Changing a minibinder against a glucose-subfamily PTS IIA component

The target is an actinomycete PTS system IIA component of the glucose subfamily: MFGFNKTTIDLHAPFDGTVIPVNEVPDPVFAQAMVGDGFALIPDETSDVIEVCAPADGKLVKVFNTLHAFALVTPEGLEVLVHIGLDTVELKGEGFTALAAVGDSVMVGQPIIRVDAAALRGRGTQLTTPVVMTNKKQIGRMKVSAGPANSGAHACTVTMA

The starting binder has 72 residues: DRDDDEDWEEAEERFIRRIVMALAGYLKGVMRALTRGADSDDDDDDDGERERQLKKVLRKLLLRIIAFMDDD

Here is the predicted structure of the unmutated complex.
């Protein structure tokens, strides 16, 4: 039997919304996978507050000072970045609250950053949230499960290189 | 235990450096495309639209690089 040495990792929706492949993000840097390849989540419009959860088990290696993004590394070594909304670094942390810190071991569904989505929407902020694997050399195959997803639902399967 | 603390700082720095270097590579590509467009023999309006789109990508790339580099 062949293929038994390939490691498969599941990534999960960080909040309730709609999973799209990253090439459908309305931002060309993300859509062209320049930051990494993966998926994005469009949040449901009914939530005033969103808790952005870890999409995989791992360790947090970065929580940006502006709190608009965080990165983790899975036990298998897969690097994953969650970038909350588009152009949100420009908010300089307004509307974001950290719920976890660098060095924390986190699990799928664990809240990492709380977002005042009502406030951000009121400012016209695009909340589409890329979830990308930033080291593309780690990706052998990838399959995105597009469509509606609740927080913690399966969104993407990665077979490591 | 001390090695664990040093590992986290190195892991963060490697993560940031990898992304910035990758984005810098894409930046070089966009700049080359803008240079070739300026040297075009074709006076089609599509060249103007392509240049505008490349400049939008350039601006977004620079903003992303700055965001990754300025997070101190």
């Amino acid at each position: 039997m062949f293929g038994f040495n390939k490691t498969t990792i599941d990534l999960h929706a960080p909040f309730d919304g709609t999973v799209i492949p990253v090439n459908e993000v309305p931002d060309p840097v993300f859509a062209q996978a320049m930051v990494g390849d993966g998926f994005a989540l469009i949040p449901d419009e009914t939530s005033d507050v969103i808790e952005v959860c870890a999409p995989a088990d791992g360790k947090l290696v970065k929580v940006f000072n502006t709190l608009h993004a965080f990165a983790l590394v899975t036990p298998e070594g897969l690097e994953v970045l969650v970038h909350i909304g588009l152009d949100t670094v420009e908010l300089k942390g307004e509307g974001f609250t950290a719920l976890a810190a660098v060095g924390d071991s986190v699990m799928v569904g664990q809240p990492i950053i709380r977002v005042d989505a009502a406030a951000l929407r009121g400012r016209g902020t695009q909340l589409t949230t890329p979830v990308v694997m930033t080291n593309k050399k780690q990706i052998g195959r990838m399959k995105v499960s597009a469509g509606p997803a609740n927080s913690g639902a399966h969104a993407c399967t990665v077979t490591m290189a | 235990d001390r090695d664990d603390d040093e590992d986290w700082e190195e892991a963060e720095e490697r993560f940031i450096r990898r992304i910035v270097m990758a984005l810098a590579g894409y930046l070089k590509g966009v700049m080359r495309a803008l240079t070739r467009g300026a040297d075009s023999d074709d006076d089609d309006d599509d060249d103007g639209e392509r240049e505008r789109q490349l400049k939008k990508v350039l601006r977004k790339l620079l903003l992303r690089i700055i965001a990754f580099m300025d997070d101190d």

The target site mixes hydrophobic residues (Val29, Phe30, Met34, Phe64, Val89) with acids (Asp27, Glu79, Asp87) and bases (Lys62, Lys136). The binder meets it with two helices and an acidic tail. All structures and outcomes here are computed, with no laboratory measurement behind them. Each mutant is made from and compared with the incumbent, the best binder so far.

What verdict would you give Arg2Asn/Tyr26Asn?

Result: Unfavourable; predicted binding goes down. Binder Tyr26 had rested on target Met34 and hydrogen-bonded to target Lys136, whereas binder Arg2 had no lasting contact. That makes position 26 the likelier cause, though the mutant cannot be placed reliably on the target.

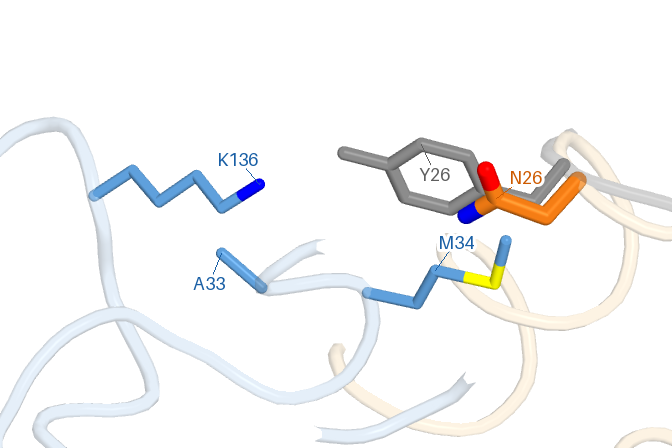
Tyr26Asn, with the old side chain gray, the new one orange, and target Ala33, Met34 and Lys136 blue. Only one of the repeated predictions is pictured each time, with dashes for its possible hydrogen bonds; the text goes by what most predictions agree on, which may be fewer bonds.

Is Asp1Ser/Glu12Arg worth pursuing?

Result: Yes, it is predicted to bind better and becomes the incumbent. Binder position 12 trades a salt bridge with target Lys62 for packing and a hydrogen bond to the backbone at target Val61. Binder Arg59 also pairs with target Glu90, while Ser1 stays free. These gains apparently outweigh some lost contacts elsewhere and the positive charge now beside target Lys62.

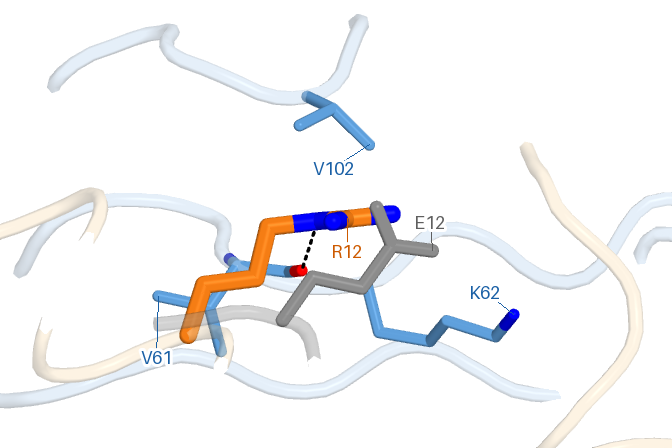
Glu12Arg beside target Val61, Lys62 and Val102.

Is Asp47Ala/Asp70Glu a gain or a loss, in your view?

Result: Seemingly neither; the prediction is a wash, and the incumbent stays. Binder position 47 has no stable partner either way. Glu70 loses a hydrogen bond to target Asn65 but keeps the backbone bond to target Lys62, with which binder Asp72 now forms a possibly compensating salt bridge.

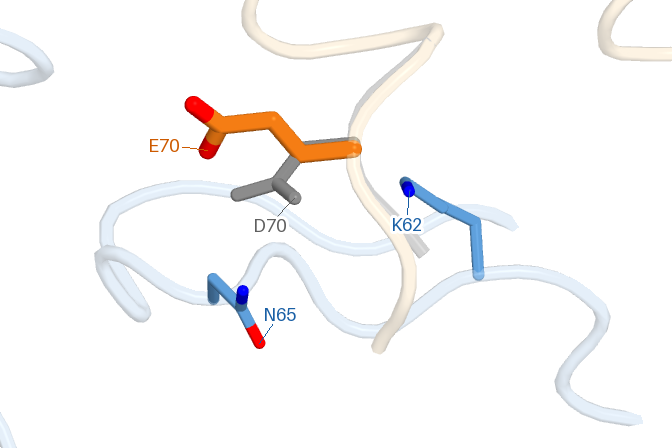
Asp70Glu beside target Lys62 and Asn65.

Does Arg18Asn/Leu63Thr help or harm binding?

Result: It harms predicted binding greatly, leaving no dependable bound arrangement. Binder Arg18 had paired with target Glu79, and Leu63 had lain against target Val89 and Glu90. Asparagine lacks the charge and threonine offers less hydrophobic surface, so both helices may lose a hold.

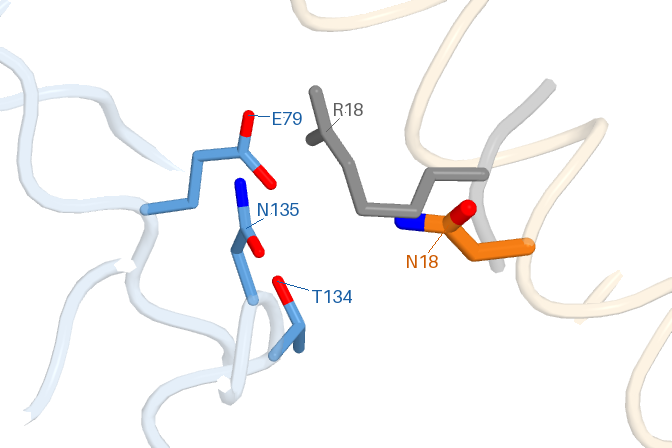
Arg18Asn, overlaid on the earlier design's pose, with target Glu79, Thr134 and Asn135.

What would you expect from Arg18Asn/Tyr26Ser?

Result: Expect weaker binding. Binder Asn18 only grazes target Glu79 and Asn135, and Ser26 still meets target Met34 but loses the bond to Lys136. This milder loss, with the same change at position 18, suggests that Leu63Thr added to the previous mutant's damage.

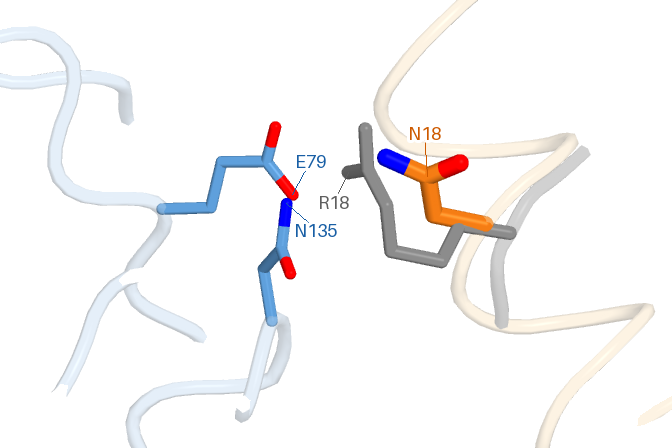
Arg18Asn beside target Glu79 and Asn135.

How would you judge Trp8Pro/Phe68Val?

Result: Very unfavourable; predicted binding falls sharply, and the binder's placement becomes uncertain. Trp8 had touched target Lys59, and Phe68 target Phe64 and Leu81. Proline lacks the backbone NH that helices use for hydrogen bonding, and valine has less reach than phenylalanine; this pair cannot separate the two effects.

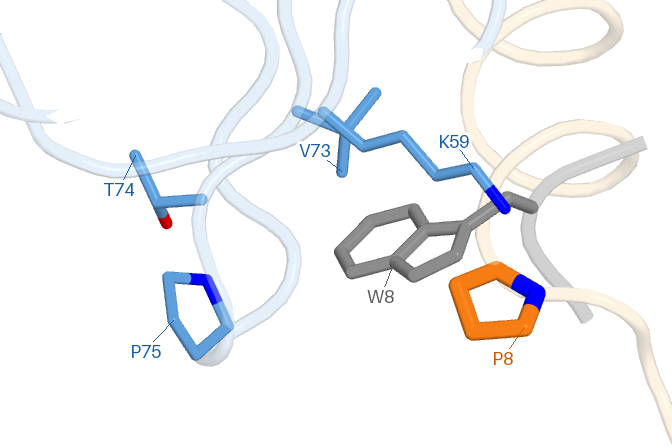
Trp8Pro, overlaid on the earlier design's pose, with target Lys59, Val73, Thr74 and Pro75.

Is Tyr26Met/Asp70Ser worth keeping?

Result: No, it is predicted to bind worse. Binder Met26 preserves packing with target Met34 but not the hydrogen bond to Lys136, and Ser70 drops the bond to target Asn65. Glu70 shed that same bond without evident cost, which points toward the missing tyrosine.

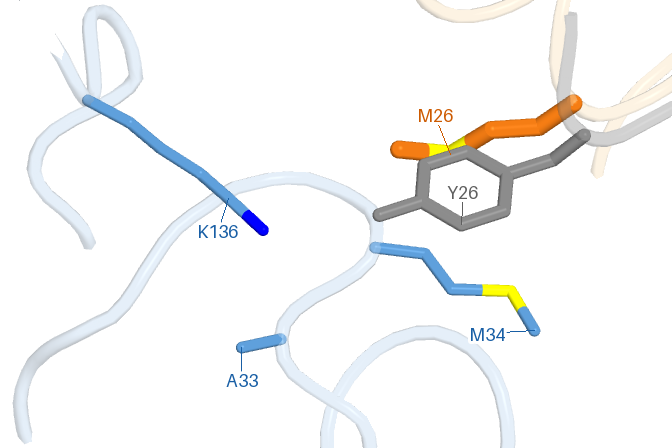
Tyr26Met beside target Ala33, Met34 and Lys136.

Would you call Arg18Tyr/Arg64Gln/Phe68Ala/Asp71Phe a gain or a loss?

Result: Seemingly a large loss, with no trustworthy complex predicted. The changes remove the arginines that paired with target Glu79 and Asp27, strip away the ring that met target Phe64, and put a hydrophobic group in the acidic tail. No single change can be blamed.

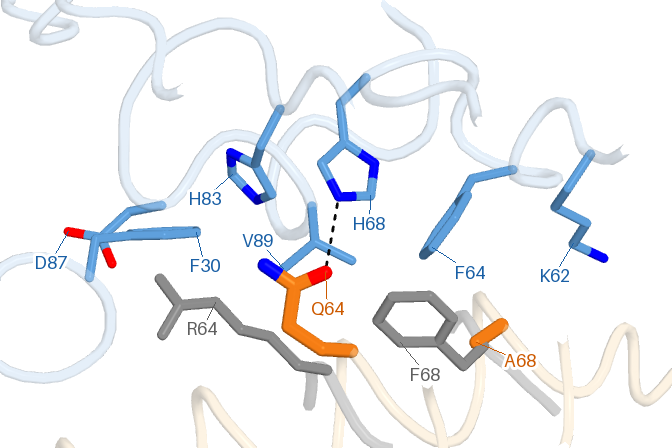
Arg64Gln/Phe68Ala among target Phe30, Lys62, Phe64, Asp87 and Val89.

Plainly, does Arg64Tyr/Phe68Leu help or harm?

Result: It helps predicted binding greatly, and this mutant becomes the incumbent. Binder Tyr64 gives up the salt bridge to target Asp27 but spans target Val29, Phe30 and now Val89. Leu68 keeps its contacts with target Lys62 and Phe64 while losing Leu81, and binder Val57 gains target Met34. An aromatic ring plausibly suits this hydrophobic patch better than arginine does, although neither change is tested alone.

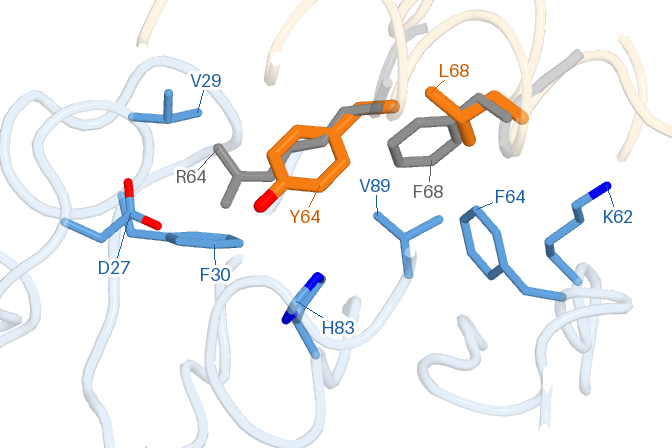
Arg64Tyr/Phe68Leu among target Asp27, Val29, Phe30, Lys62, Phe64 and Val89.

What should follow from Trp8Asn/Ile16Trp/Arg18Ser/Lys60Asn?

Result: Expect much weaker binding. Binder Lys60 had bridged target Asp27 and Asp87, and Arg18 had held target Glu79 and Thr134. Short, neutral replacements probably forfeit these links, while position 8 loses bulk and the marginal position 16 gains it. The modelled complex is too uncertain to show the new contacts.

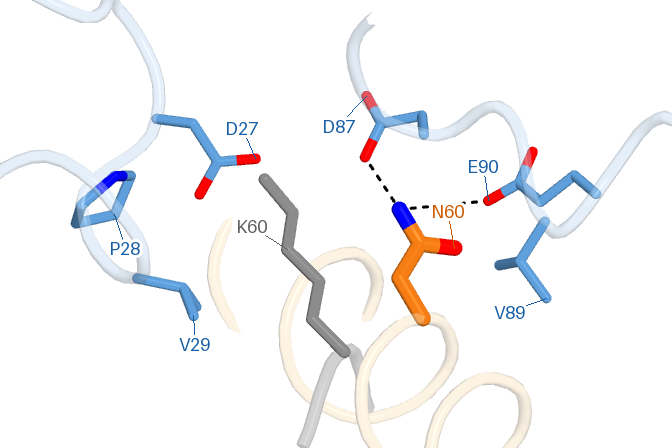
Lys60Asn near target Asp27, Val29 and Asp87.

What is your verdict on Arg12Asn/Arg18Phe/Val57Ala/Leu63Glu?

Result: Strongly unfavourable; computed binding drops far, and no convincing placement emerges. All four original residues touched the target. Binder Phe18 cannot form a salt bridge with target Glu79, and Glu63 would bring an acid beside target Glu90. The smaller Asn12 and Ala57 may also surrender packing.

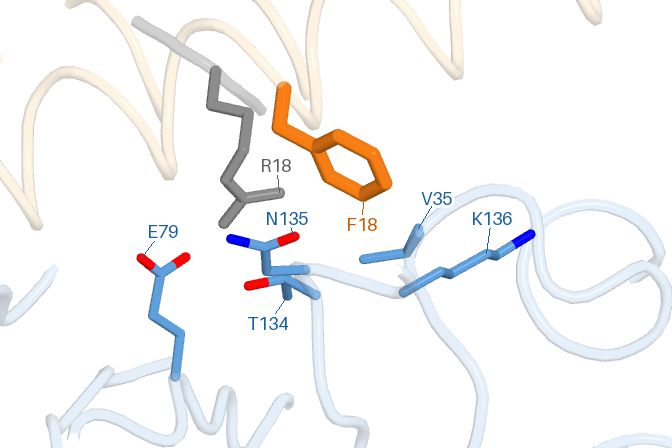
Arg18Phe near target Glu79, Thr134 and Asn135.

Does Trp8Ala/Arg18Asn merit pursuing?

Result: No, its modelled binding is worse. Binder Trp8 had covered target Lys59, Val102 and Gly103, whereas alanine merely brushes Lys59. Asn18 loses the salt bridge to target Glu79 and the hydrogen bonds to Thr134. Both replacements seem too short for their partners.

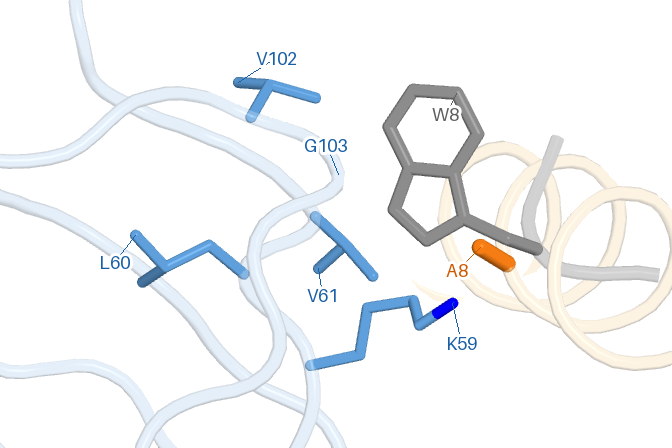
Trp8Ala near target Lys59, Val102 and Gly103.

Do you see Lys60Leu/Asp72Ile as a gain or a loss?

Result: Seemingly a heavy loss, and the predicted binding geometry is unreliable. Binder Leu60 offers no charge to target Asp27 and Asp87, a plausible cause. However, Asp72 had hydrogen-bonded to the backbone of target Val63, which an isoleucine side chain cannot do, so the tail may contribute.

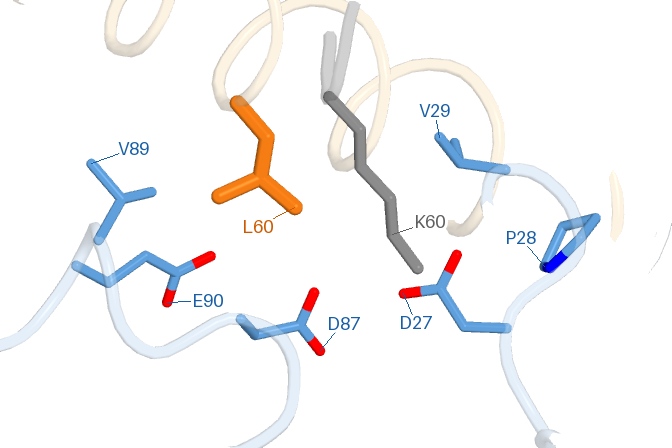
Lys60Leu near target Asp27, Val29 and Asp87.

Will Trp8Asp/Tyr26Asn help or harm?

Result: It harms predicted binding. Binder Asp8 gains a salt bridge to target Lys59 but leaves Val102 and Gly103. Asn26 bonds to the backbone of target Met34 but releases Lys136. The new polar contacts apparently do not repay what the two aromatic residues supplied.

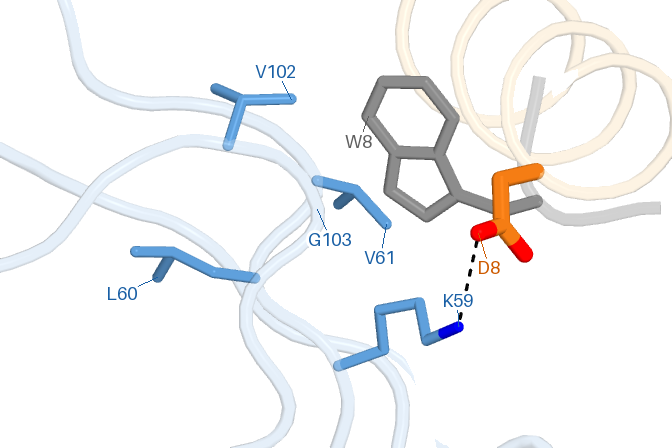
Trp8Asp near target Lys59, Val102 and Gly103.

What would you expect of Trp8Leu/Ile19Leu/Ala22Phe/Tyr26Asn?

Result: Expect stronger binding; this is the new incumbent. Where binder Ala22 made no lasting contact, Phe22 lies against target Met34, Val35 and Lys136. Asn26 again bonds to the backbone of target Met34, Leu8 retains target Lys59 and Gly103, and Leu19 retains target Thr134. The new ring may take over the role of binder Tyr26, making asparagine acceptable there, but the credit belongs to the four changes together.

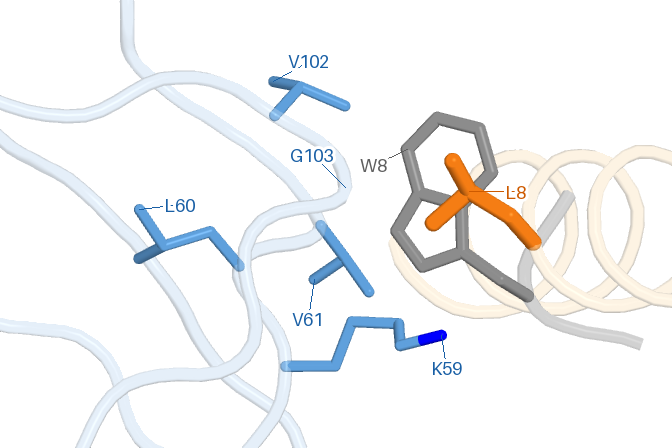
Trp8Leu near target Lys59, Val102 and Gly103.

How would you rate Leu19Ile/Phe22Met/Asn26Trp/Leu61Tyr?

Result: Very unfavourable; predicted binding declines steeply. Binder Met22 touches target Val35 and Thr134 but misses Met34 and Lys136. Trp26 adds target Val29 but loses the backbone bond to Met34, and Tyr61 leaves target Met34 altogether. Ile19 keeps its partner. A poorer fit around target Met34 is a reasonable reading, though contacts also shift farther along the binder's first helix.

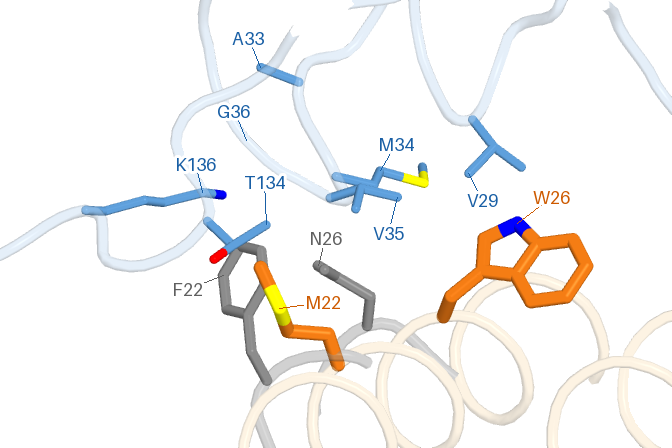
Phe22Met/Asn26Trp among target Val29, Met34, Val35, Thr134 and Lys136.

Is Leu68Val/Asp72Gln worth adopting?

Result: Not for binding, which is predicted to be about unchanged, so the incumbent stays. Binder Val68 keeps the backbone bond to target Lys62 and the packing with Phe64, while Gln72 only skims target Asn65. Valine's acceptability here suggests that proline was the larger problem in Trp8Pro/Phe68Val, though the surrounding sequence differs.

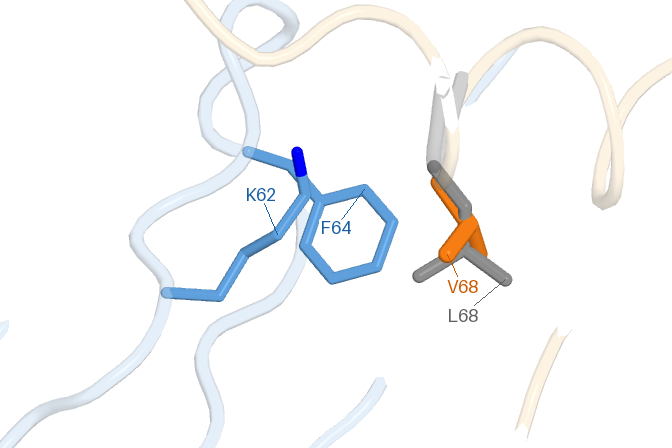
Leu68Val beside target Lys62 and Phe64.

Is Phe15Met/Lys60His/Tyr64Ser/Leu68Ile a gain or a loss?

Result: Seemingly a large loss, with no credible docking predicted. Binder Phe15 had nestled among target Val61, Lys62, Ala71 and Glu79, a space that flexible methionine may fill less well. Mostly neutral histidine is a poor partner for target Asp27 and Asp87, and serine cannot match tyrosine's coverage. Their separate effects, and that of Ile68, remain unresolved.

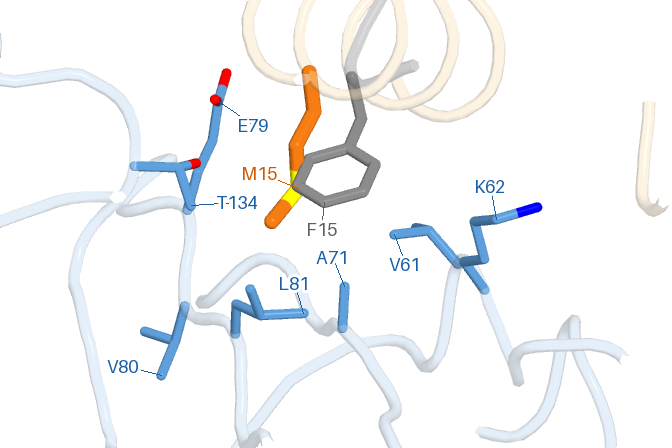
Phe15Met among target Val61, Lys62, Ala71 and Glu79.

Does Arg2Asn/Asp70Glu help or harm?

Result: Neither, really; predicted binding is level and the incumbent stays. Binder position 2 still has no regular partner. Glu70 keeps the backbone bond to target Lys62 and loses its bonds to Asn65, which binder Asp71 now engages. The tail again seems able to rearrange at little cost.

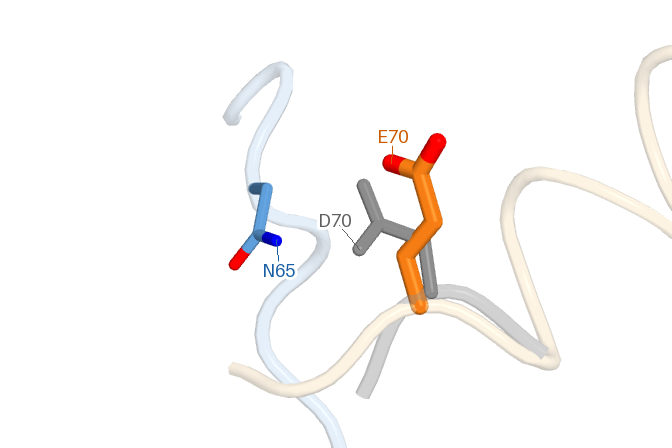
Asp70Glu beside target Asn65.

The best design overall carries Asp1Ser/Trp8Leu/Glu12Arg/Ile19Leu/Ala22Phe/Tyr26Asn/Arg64Tyr/Phe68Leu and is predicted to bind far better than the start, with a confidently modelled interface.

Its sequence is: SRDDDEDLEEARERFIRRLVMFLAGNLKGVMRALTRGADSDDDDDDDGERERQLKKVLRKLLLYIIALMDDD

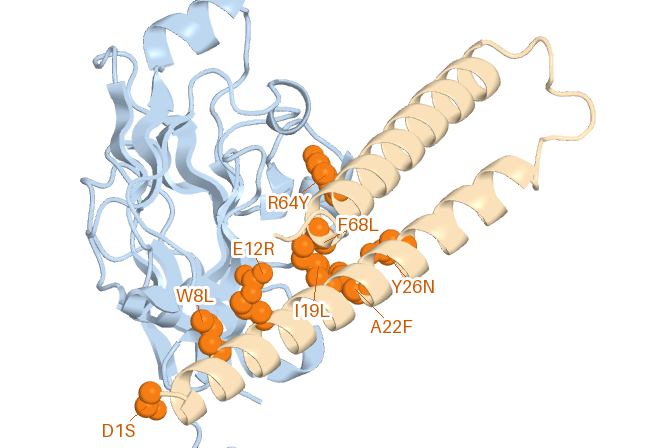
The whole final complex, with the target pale blue, the binder pale orange, and side chains that differ from the start as orange spheres.

The predictions favor hydrophobic coverage flanked by well-placed positive charges. On the binder's second helix, that means an aromatic Tyr64 over target Val29, Phe30 and Val89, a nonpolar Leu63 beside it, and Lys60 reaching target Asp27 and Asp87. A modest aliphatic residue at binder position 68, leucine or valine, suffices against target Phe64.

On the first helix, they favor Phe15 near target Val61 and Ala71, Arg12 bonding to the backbone of target Val61, Arg18 paired with target Glu79, and a sizeable nonpolar residue at position 8. Target Met34 and Lys136 appear to want an aromatic neighbour, supplied in the best design by binder Phe22, with Asn26 adding a hydrogen bond to the target backbone. Binder positions 2 and 47 and the tail look more forgiving.

The predictions argue against removing the charge at binder positions 18 or 60, making 63 polar, putting proline or a small side chain at 8, or giving up the ring at 26 without supplying one at 22. Since every mutant combines changes, each of these preferences is an inference.